The starting design was a 67-residue minibinder set against a PqqD family protein from Halomonas. Its two helices lay across the target's strands, a short strand paired with the edge of that sheet, and its tail reached between the target's helices.

Target sequence: MMINSGSIVRRNPVIIAAGVDEEIVMMSSDCGQYFGLSSVAAHIWRLMEEPVRIDTLVELLCEHYDIDPASCEADTLDFAKKMLDAGLFEEINY

Starting binder: QEESEEERLRREREELFLKLFLILIRKLAREANSKGRKRRESRVQRLESIEEAAQENGIPFEIIDFQ

Backbone model:
């Protein structure tokens, strides 16, 4: 899956999620696969009540977590790819 | 406006799935606490303990981290 900083992603609506402390545990209602999101990943999930462009997400994370900008973009793209591969995110093509 | 029978059944099925999901998570967390009582550790270790309990019960569970 190839995405870039202009890509728009959203939570996959078939995912059922519940908070456990600062983390999130999730299930796909379609396939019964379970996932856990650690603290930063869980924070990103909570930010995505609406679809978000990757570059917007990068901007928010760099400011909130004081991450080196080059690392932040790379880490955000890698995270989004993992979430897309797992079926937890969907890419929106307008 | 009118909800079809198919839409109502879908909603009822989703509610059941949510209840079952929460029951399963509580069960896994209880098993993790039983095995990890000696740890009494960070939230990261709690999620890893849930993963171990899931694996022991044949439940596919994957942790996804942001770097």
């Amino acid at each position: 899956m190839m995405i870039n900083s202009g890509s728009i992603v959203r939570r996959n609506p078939v995912i059922i999620a519940a908070g456990v402390d600062e983390e999130i545990v999730m299930m796909s209602s379609d396939c019964g696969q379970y996932f856990g999101l650690s603290s930063v990943a869980a924070h990103i999930w909570r930010l995505m009540e609406e679809p978000v462009r990757i570059d917007t997400l990068v901007e928010l994370l760099c400011e909130h977590y004081d991450i080196d900008p080059a690392s932040c973009e790379a880490d955000t793209l890698d995270f989004a790819k993992k979430m897309l591969d797992a079926g937890l995110f969907e890419e929106i093509n307008y | 406006q009118e909800e079809s029978e198919e839409e109502r059944l879908r909603r009822e099925r989703e509610e059941l799935f949510l209840k079952l999901f929460l029951i399963l998570i509580r069960k896994l967390a209880r098993e993790a606490n039983s095995k990890g009582r000696k740890r009494r550790e960070s939230r990261v270790q709690r999620l890893e303990s849930i993963e171990e309990a899931a694996q022991e019960n044949g439940i596919p569970f994957e942790i996804i981290d942001f770097q």

Every structure and outcome here was computed, and none was measured in a lab. Each round made swaps in the template, meaning the best design so far.

## Round 1: F21->E/L47->I/P60->H/F61->Y

Binder F21 and F61 both touched target V25 and Y34, L47 lay against target G36 and L37, and P60 made a backbone hydrogen bond with Y34. The predicted binding outcome, compared with the template, was a loss. The variant could not be placed reliably. Putting charged glutamate on a nonpolar patch is a plausible cause, though any of the four swaps could have contributed.

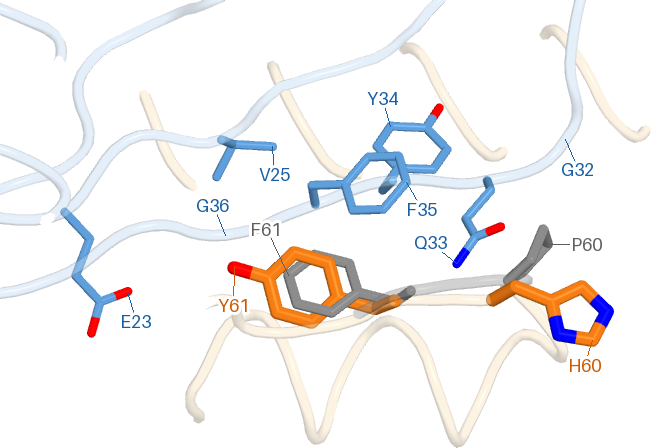
F61->Y and P60->H near target V25, Q33, Y34 and F35, with old side chains in gray, new ones in orange and target residues in blue. Here and below, any dashes link polar atoms that lie close in one sampled model; only those that persist from model to model count as bonds in the text.

## Round 2: F66->Y

Binder F66 sat in a pocket formed by target V40, I44, L61, D75, T76 and F79. With tyrosine there, predicted affinity improved, and this became the template. The ring kept its contacts and added hydrogen bonds to target T76 and the backbone of C72. Tyrosine probably suits this pocket because it fills the nonpolar space while offering a hydroxyl to polar groups.

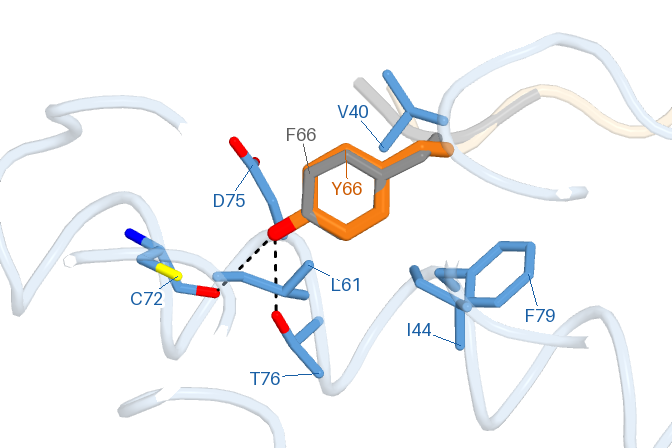
F66->Y among target V40, I44, C72, T76 and F79.

## Round 3: L47->T/E62->D/D65->N/Y66->L

Binder L47 touched target L37, E62 paired with the backbone of target Y34 and G36, D65 bonded to target S38, and Y66 filled the pocket. Modelled binding was far weaker than the template's, with no dependable pose. Losing tyrosine's ring and hydroxyl may have mattered, but that swap was not isolated.

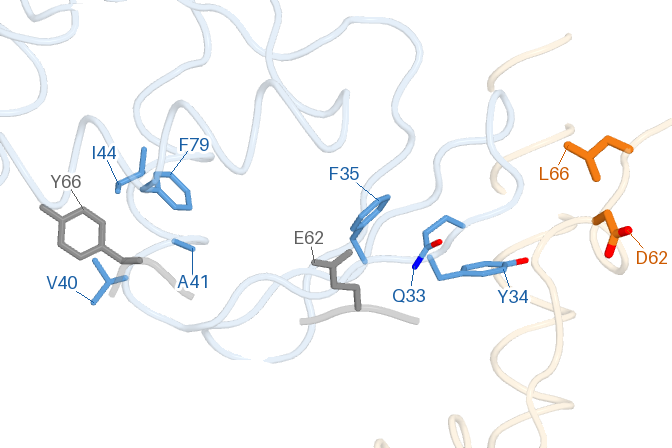
Y66->L and E62->D, laid onto the template's pose, near target Y34, F35, V40 and F79.

## Round 4: A29->R

A29, on the binder's first helix, had no lasting contact with the target. The variant showed reduced predicted binding. Arginine found no steady partner either, while binder E14 and L18 lost touch with target I16 and binder F17 gained a backbone bond to target Y34. The helix may have shifted unfavorably.

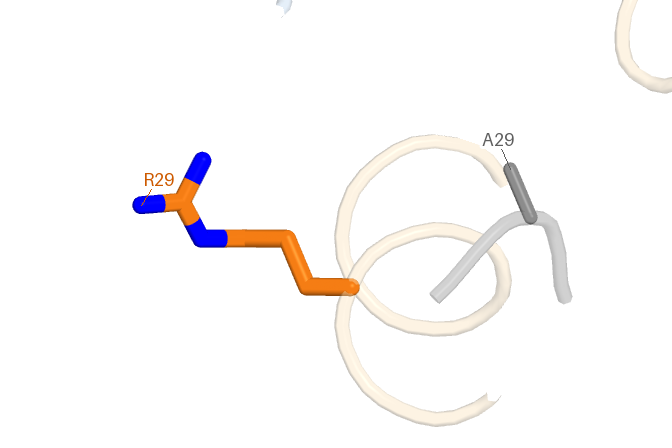
A29->R, with the old binder laid onto the new pose and no target residue close enough to draw.

## Round 5: L18->A/F61->L/I64->S/Q67->R

Binder L18 rested on target I16 through A18, F61 on the sheet, and I64 on target F35, F79 and M83, while Q67 bonded to target D75. The affinity prediction pointed sharply down, and no reliable pose emerged. Trimming several nonpolar side chains at once probably removed too much packing.

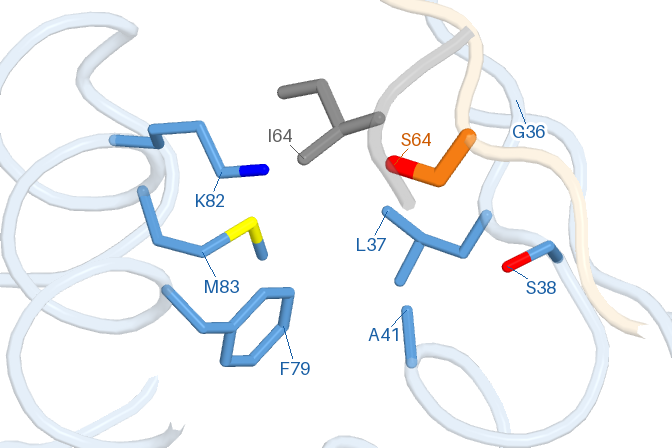
I64->S, laid onto the template's pose, near target G36, S38, F79 and M83.

## Round 6: F61->P

F61, in the binder's strand, touched target V25, Y34, F35 and G36. The outcome was a large loss in predicted binding, and the pose became uncertain. Proline lacks a backbone NH and restricts backbone shape, so it likely disrupted the strand as well as removing the ring.

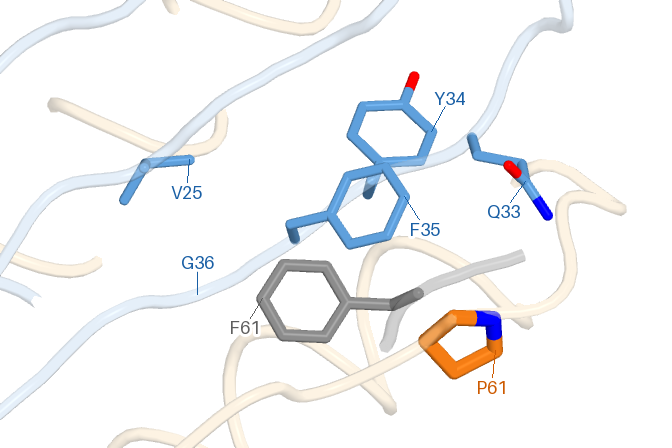
F61->P beside target V25, Y34, F35 and G36.

## Round 7: E15->H

E15, on the binder's first helix, leaned on target I16. Predicted affinity held steady, and the template was kept. Histidine made the same contact, suggesting that it does not depend on a negative charge.

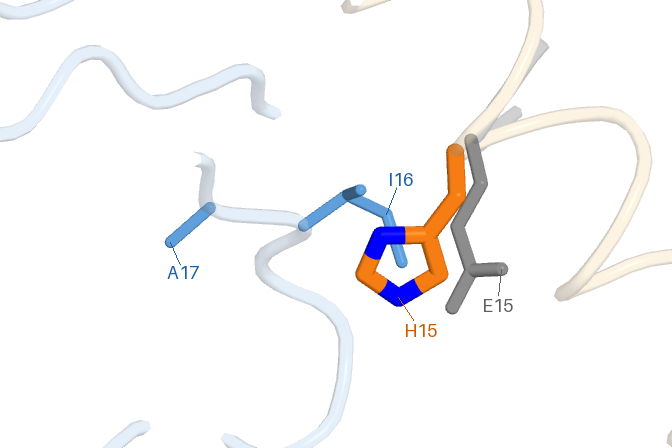
E15->H beside target I16 and A17.

## Round 8: F17->M/L28->A/A29->R/R46->K

Binder F17 touched target M27, R46 formed a salt bridge with target D21, and L28 and A29 had no steady partners. Modelled binding was far stronger than the template's, and all four swaps were carried forward.

M17 spread across target M27, G32, Q33 and Y34, with a backbone bond to Y34. A28 and K46 both met target V20, K46 kept the salt bridge, and R29 bonded to the backbone of target G19. Binder R13 also gained a bond to the backbone of target G32. Flexible methionine and small alanine may have let the helix settle differently, though no single swap can take the credit. A29->R had hurt on its own, so its effect apparently depended on the accompanying swaps or was outweighed by them.

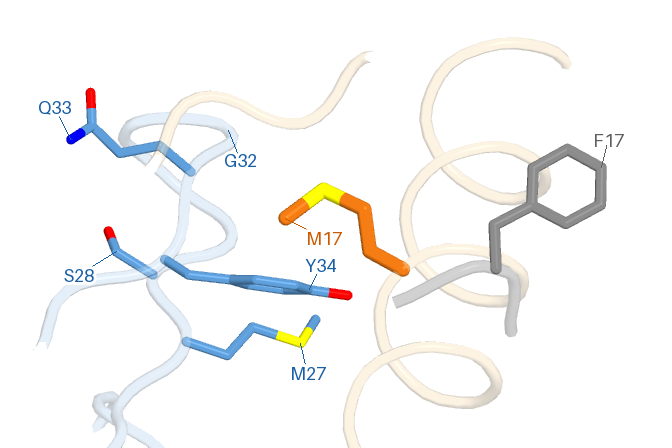
F17->M near target M27, G32, Q33 and Y34, with the old binder laid onto the new pose.

## Round 9: E41->R

E41 sat in a binder loop without a regular target partner. The variant showed reduced binding in the prediction. Arginine made no lasting contact either, and binder R13 lost its bond to target G32. The local contacts do not explain the result.

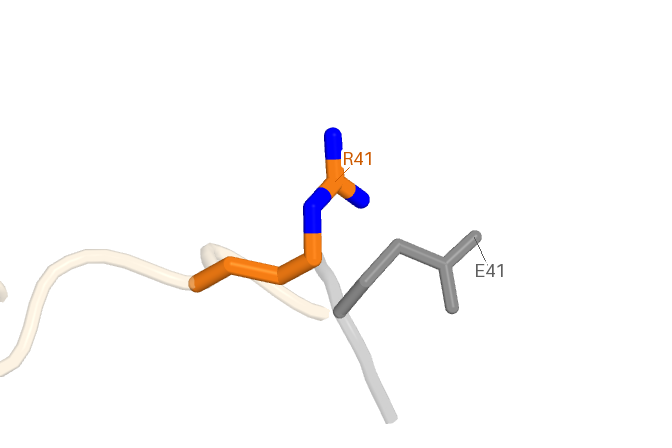
E41->R, with the old binder laid onto the new pose and no target residue within drawing range.

## Round 10: M17->W/L20->Y/K46->F/I64->W

Binder M17 and L20 touched target Y34, K46 paired with target D21, and I64 nestled against target F35, F79 and M83. Predicted affinity fell steeply. W64 reached target A86 and L88 but left F79, F46 lost the salt bridge, and packing on Y34 thinned. The added bulk probably fitted poorly, despite making new contacts.

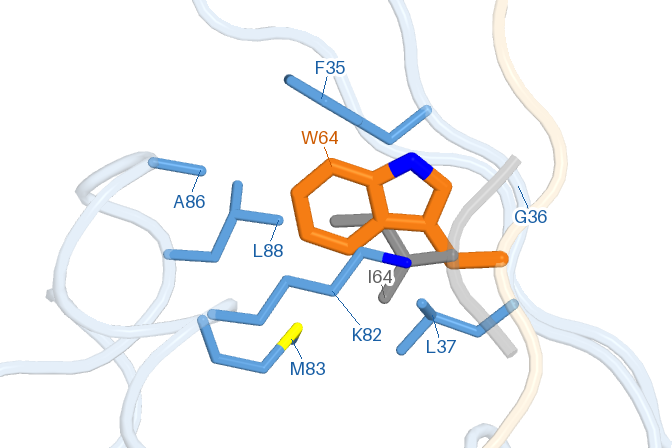
I64->W among target F35, K82, M83, A86 and L88.

## Round 11: R13->K/L20->H/R29->Y/Q45->K

Binder R13 and R29 bonded to the target backbone at G32 and G19, L20 touched target Y34, and Q45 grazed target E23. Against the template, the computed binding outcome was a loss. H20 bonded to Y34 and Y29 to the backbone of target D21, but neither lysine found a partner. The new bonds may not have made up for those of the arginines.

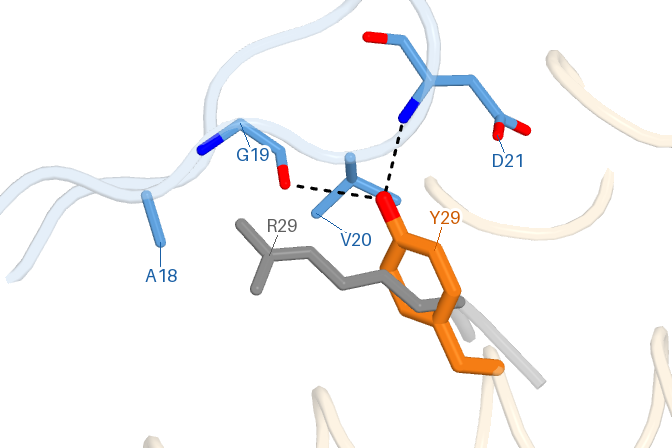
R29->Y beside target A18, G19, V20 and D21.

## Round 12: L47->I

L47, on the binder's second helix, lay against target E23, G36, L37 and S38. For this variant, predicted affinity declined greatly. Isoleucine kept the same contacts, so they do not explain the drop, although binder R13, L20 and I59 lost contacts elsewhere. Branching closer to the backbone may have changed how the binder sat.

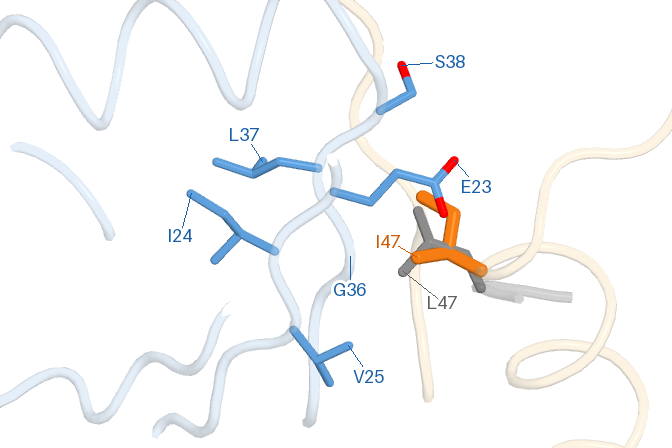
L47->I among target E23, G36, L37 and S38.

## Round 13: M17->R/L22->P/E62->V/Y66->F

Binder M17 covered target M27 and G32 through Y34, L22 had no steady partner, E62 paired with the sheet, and Y66 occupied the pocket. Binding was predicted to be far weaker than the template's. V62 preserved the backbone pairing, but R17 shed most of methionine's packing and F66 lost the pocket's hydrogen bonds. Proline may also have strained the first helix.

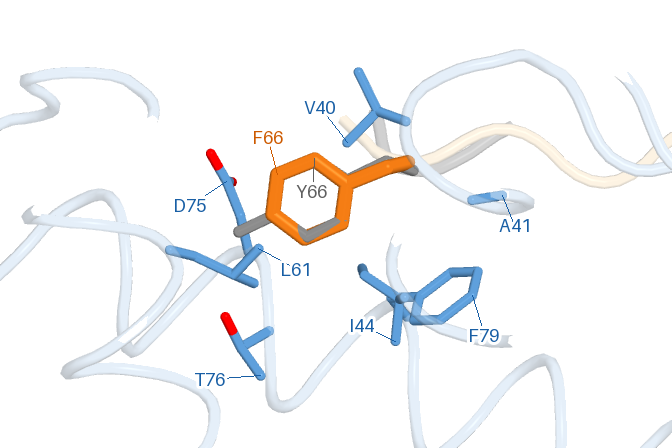
Y66->F among target V40, I44, T76 and F79.

## Round 14: R13->M/L20->M/D65->S/Y66->D

Binder R13 bonded to target G32, L20 touched target Y34, D65 bonded to target S38 and K82, and Y66 filled the pocket. The variant showed greatly reduced modelled binding. The Y34 and S38 contacts survived, but the G32 and K82 bonds went, and D66 touched only target V40. A short, charged side chain is probably a poor match for this largely nonpolar pocket.

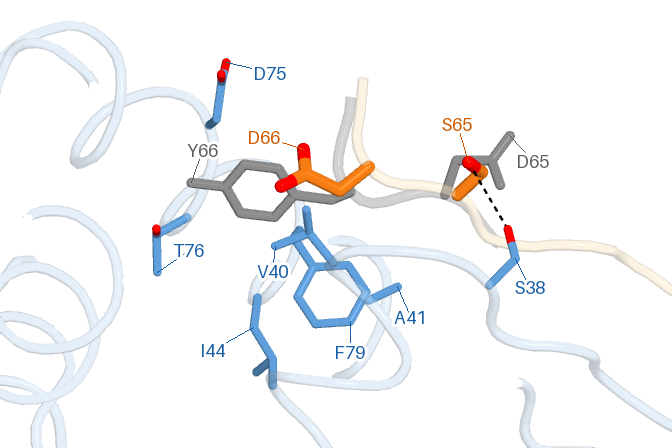
Y66->D and D65->S near target S38, V40, T76 and F79.

## Round 15: R13->Y/F21->L/L24->M/L47->Y

Binder F21 covered a broad patch including target V25, M27 and Y34, while R13 bonded to target G32, L24 brushed Y34, and L47 touched target L37. The affinity prediction dropped a long way. With no trustworthy pose the cause is unclear, though shrinking F21 and enlarging L47 could both have spoiled the fit.

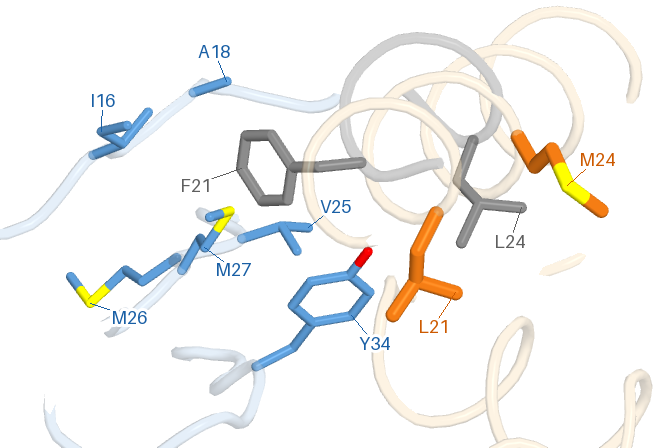
F21->L and L24->M, laid onto the template's pose, near target V25, M27 and Y34.

## Round 16: Q45->A

Q45, in a binder loop, only skimmed target E23. The predicted binding outcome was a wash, so the template stayed. Alanine made no steady contact, suggesting that glutamine had contributed little.

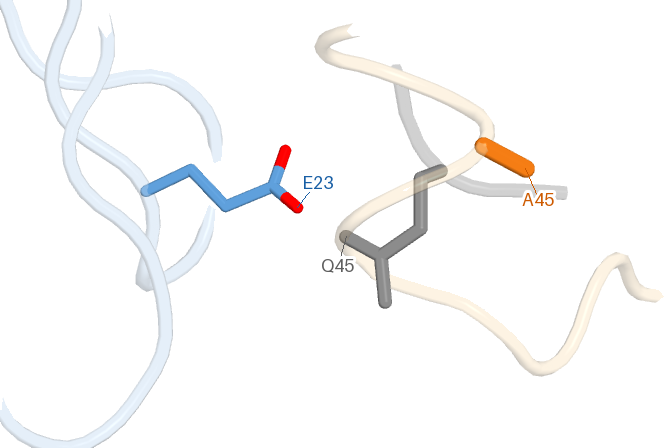
Q45->A near target E23.

## Round 17: F61->M

Binder F61 lay on target V25, Y34, F35 and G36. Computed affinity held steady, and the swap was not kept. Methionine retained Y34 and F35, and binder I64 gained a backbone bond with target S38. A flexible nonpolar side chain can apparently stand in for the ring here.

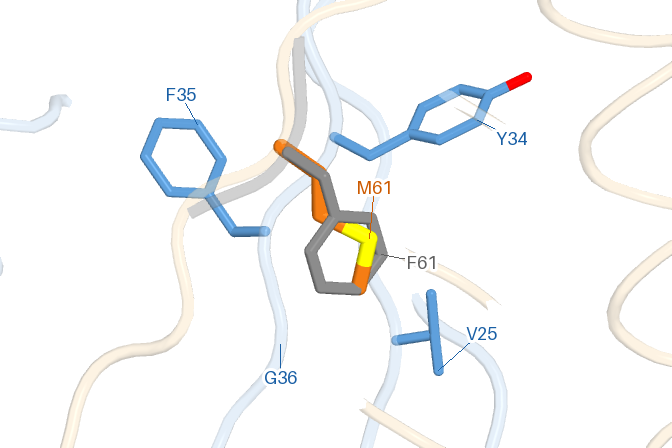
F61->M beside target V25, Y34, F35 and G36.

## Round 18: I63->V

I63, in the binder's strand, made only glancing contact with target G36. Expected binding was on par with the template's, and the template was retained. Valine grazed the same residue, and both side chains suit strands, which may explain the tolerance.

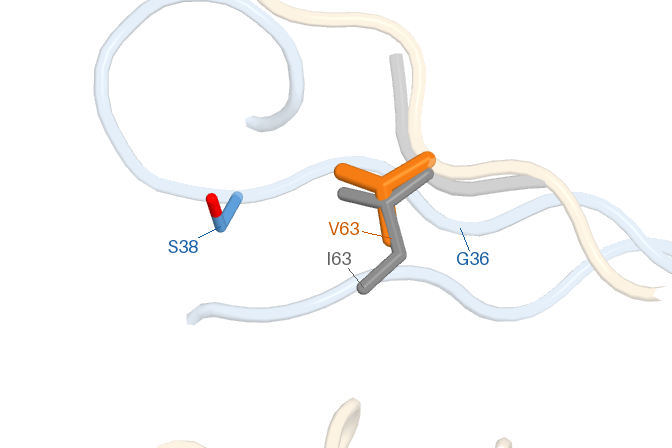
I63->V near target G36 and S38.

## What this target wants

The best design came from round 8 and carried F17->M/L28->A/A29->R/R46->K/F66->Y. Its predicted binding was far better than the starting design's, and its interface was modelled with confidence.

Final binder: QEESEEERLRREREELMLKLFLILIRKARREANSKGRKRRESRVQKLESIEEAAQENGIPFEIIDYQ

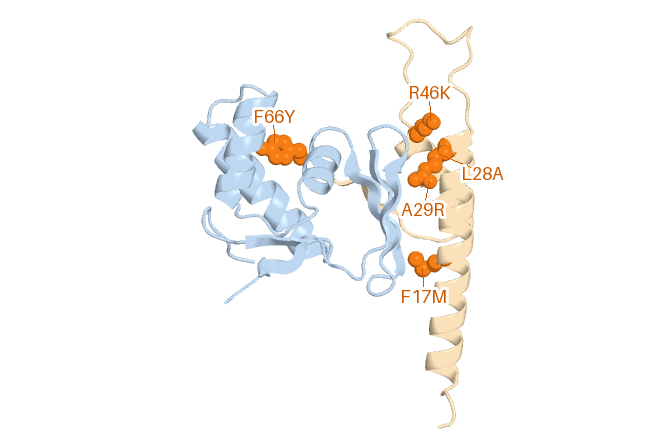
The whole final complex, with the target in pale blue, the binder in pale orange and side chains that differ from the start as orange spheres.

The predictions favor tyrosine at binder position 66, where the ring fills the pocket between the target's helices and the hydroxyl can reach T76 and the backbone of C72. This was the only gain traced to a single swap. They also favor an intact binder strand pairing with target Y34 and G36, with phenylalanine or methionine at 61 and isoleucine at 64 against target F35, F79 and M83.

Over the target's sheet, the favored binder has leucine at 47, where even isoleucine was costly, along with aromatic F21, flexible M17 and small A28. Around that core, binder R13 and R29 bond to the target backbone and K46 pairs with target D21. Apart from L47, support for these residues, as for I64, comes from contacts and combined swaps, so their separate worth is uncertain. Binder positions 15, 45 and 63 each tolerated the one change tried.

The predictions argue against proline in the strand and arginine at binder position 41. More tentatively, they discourage charged or small polar side chains at 21, 64 and 66, and crowding the interface with several bulky aromatics at once.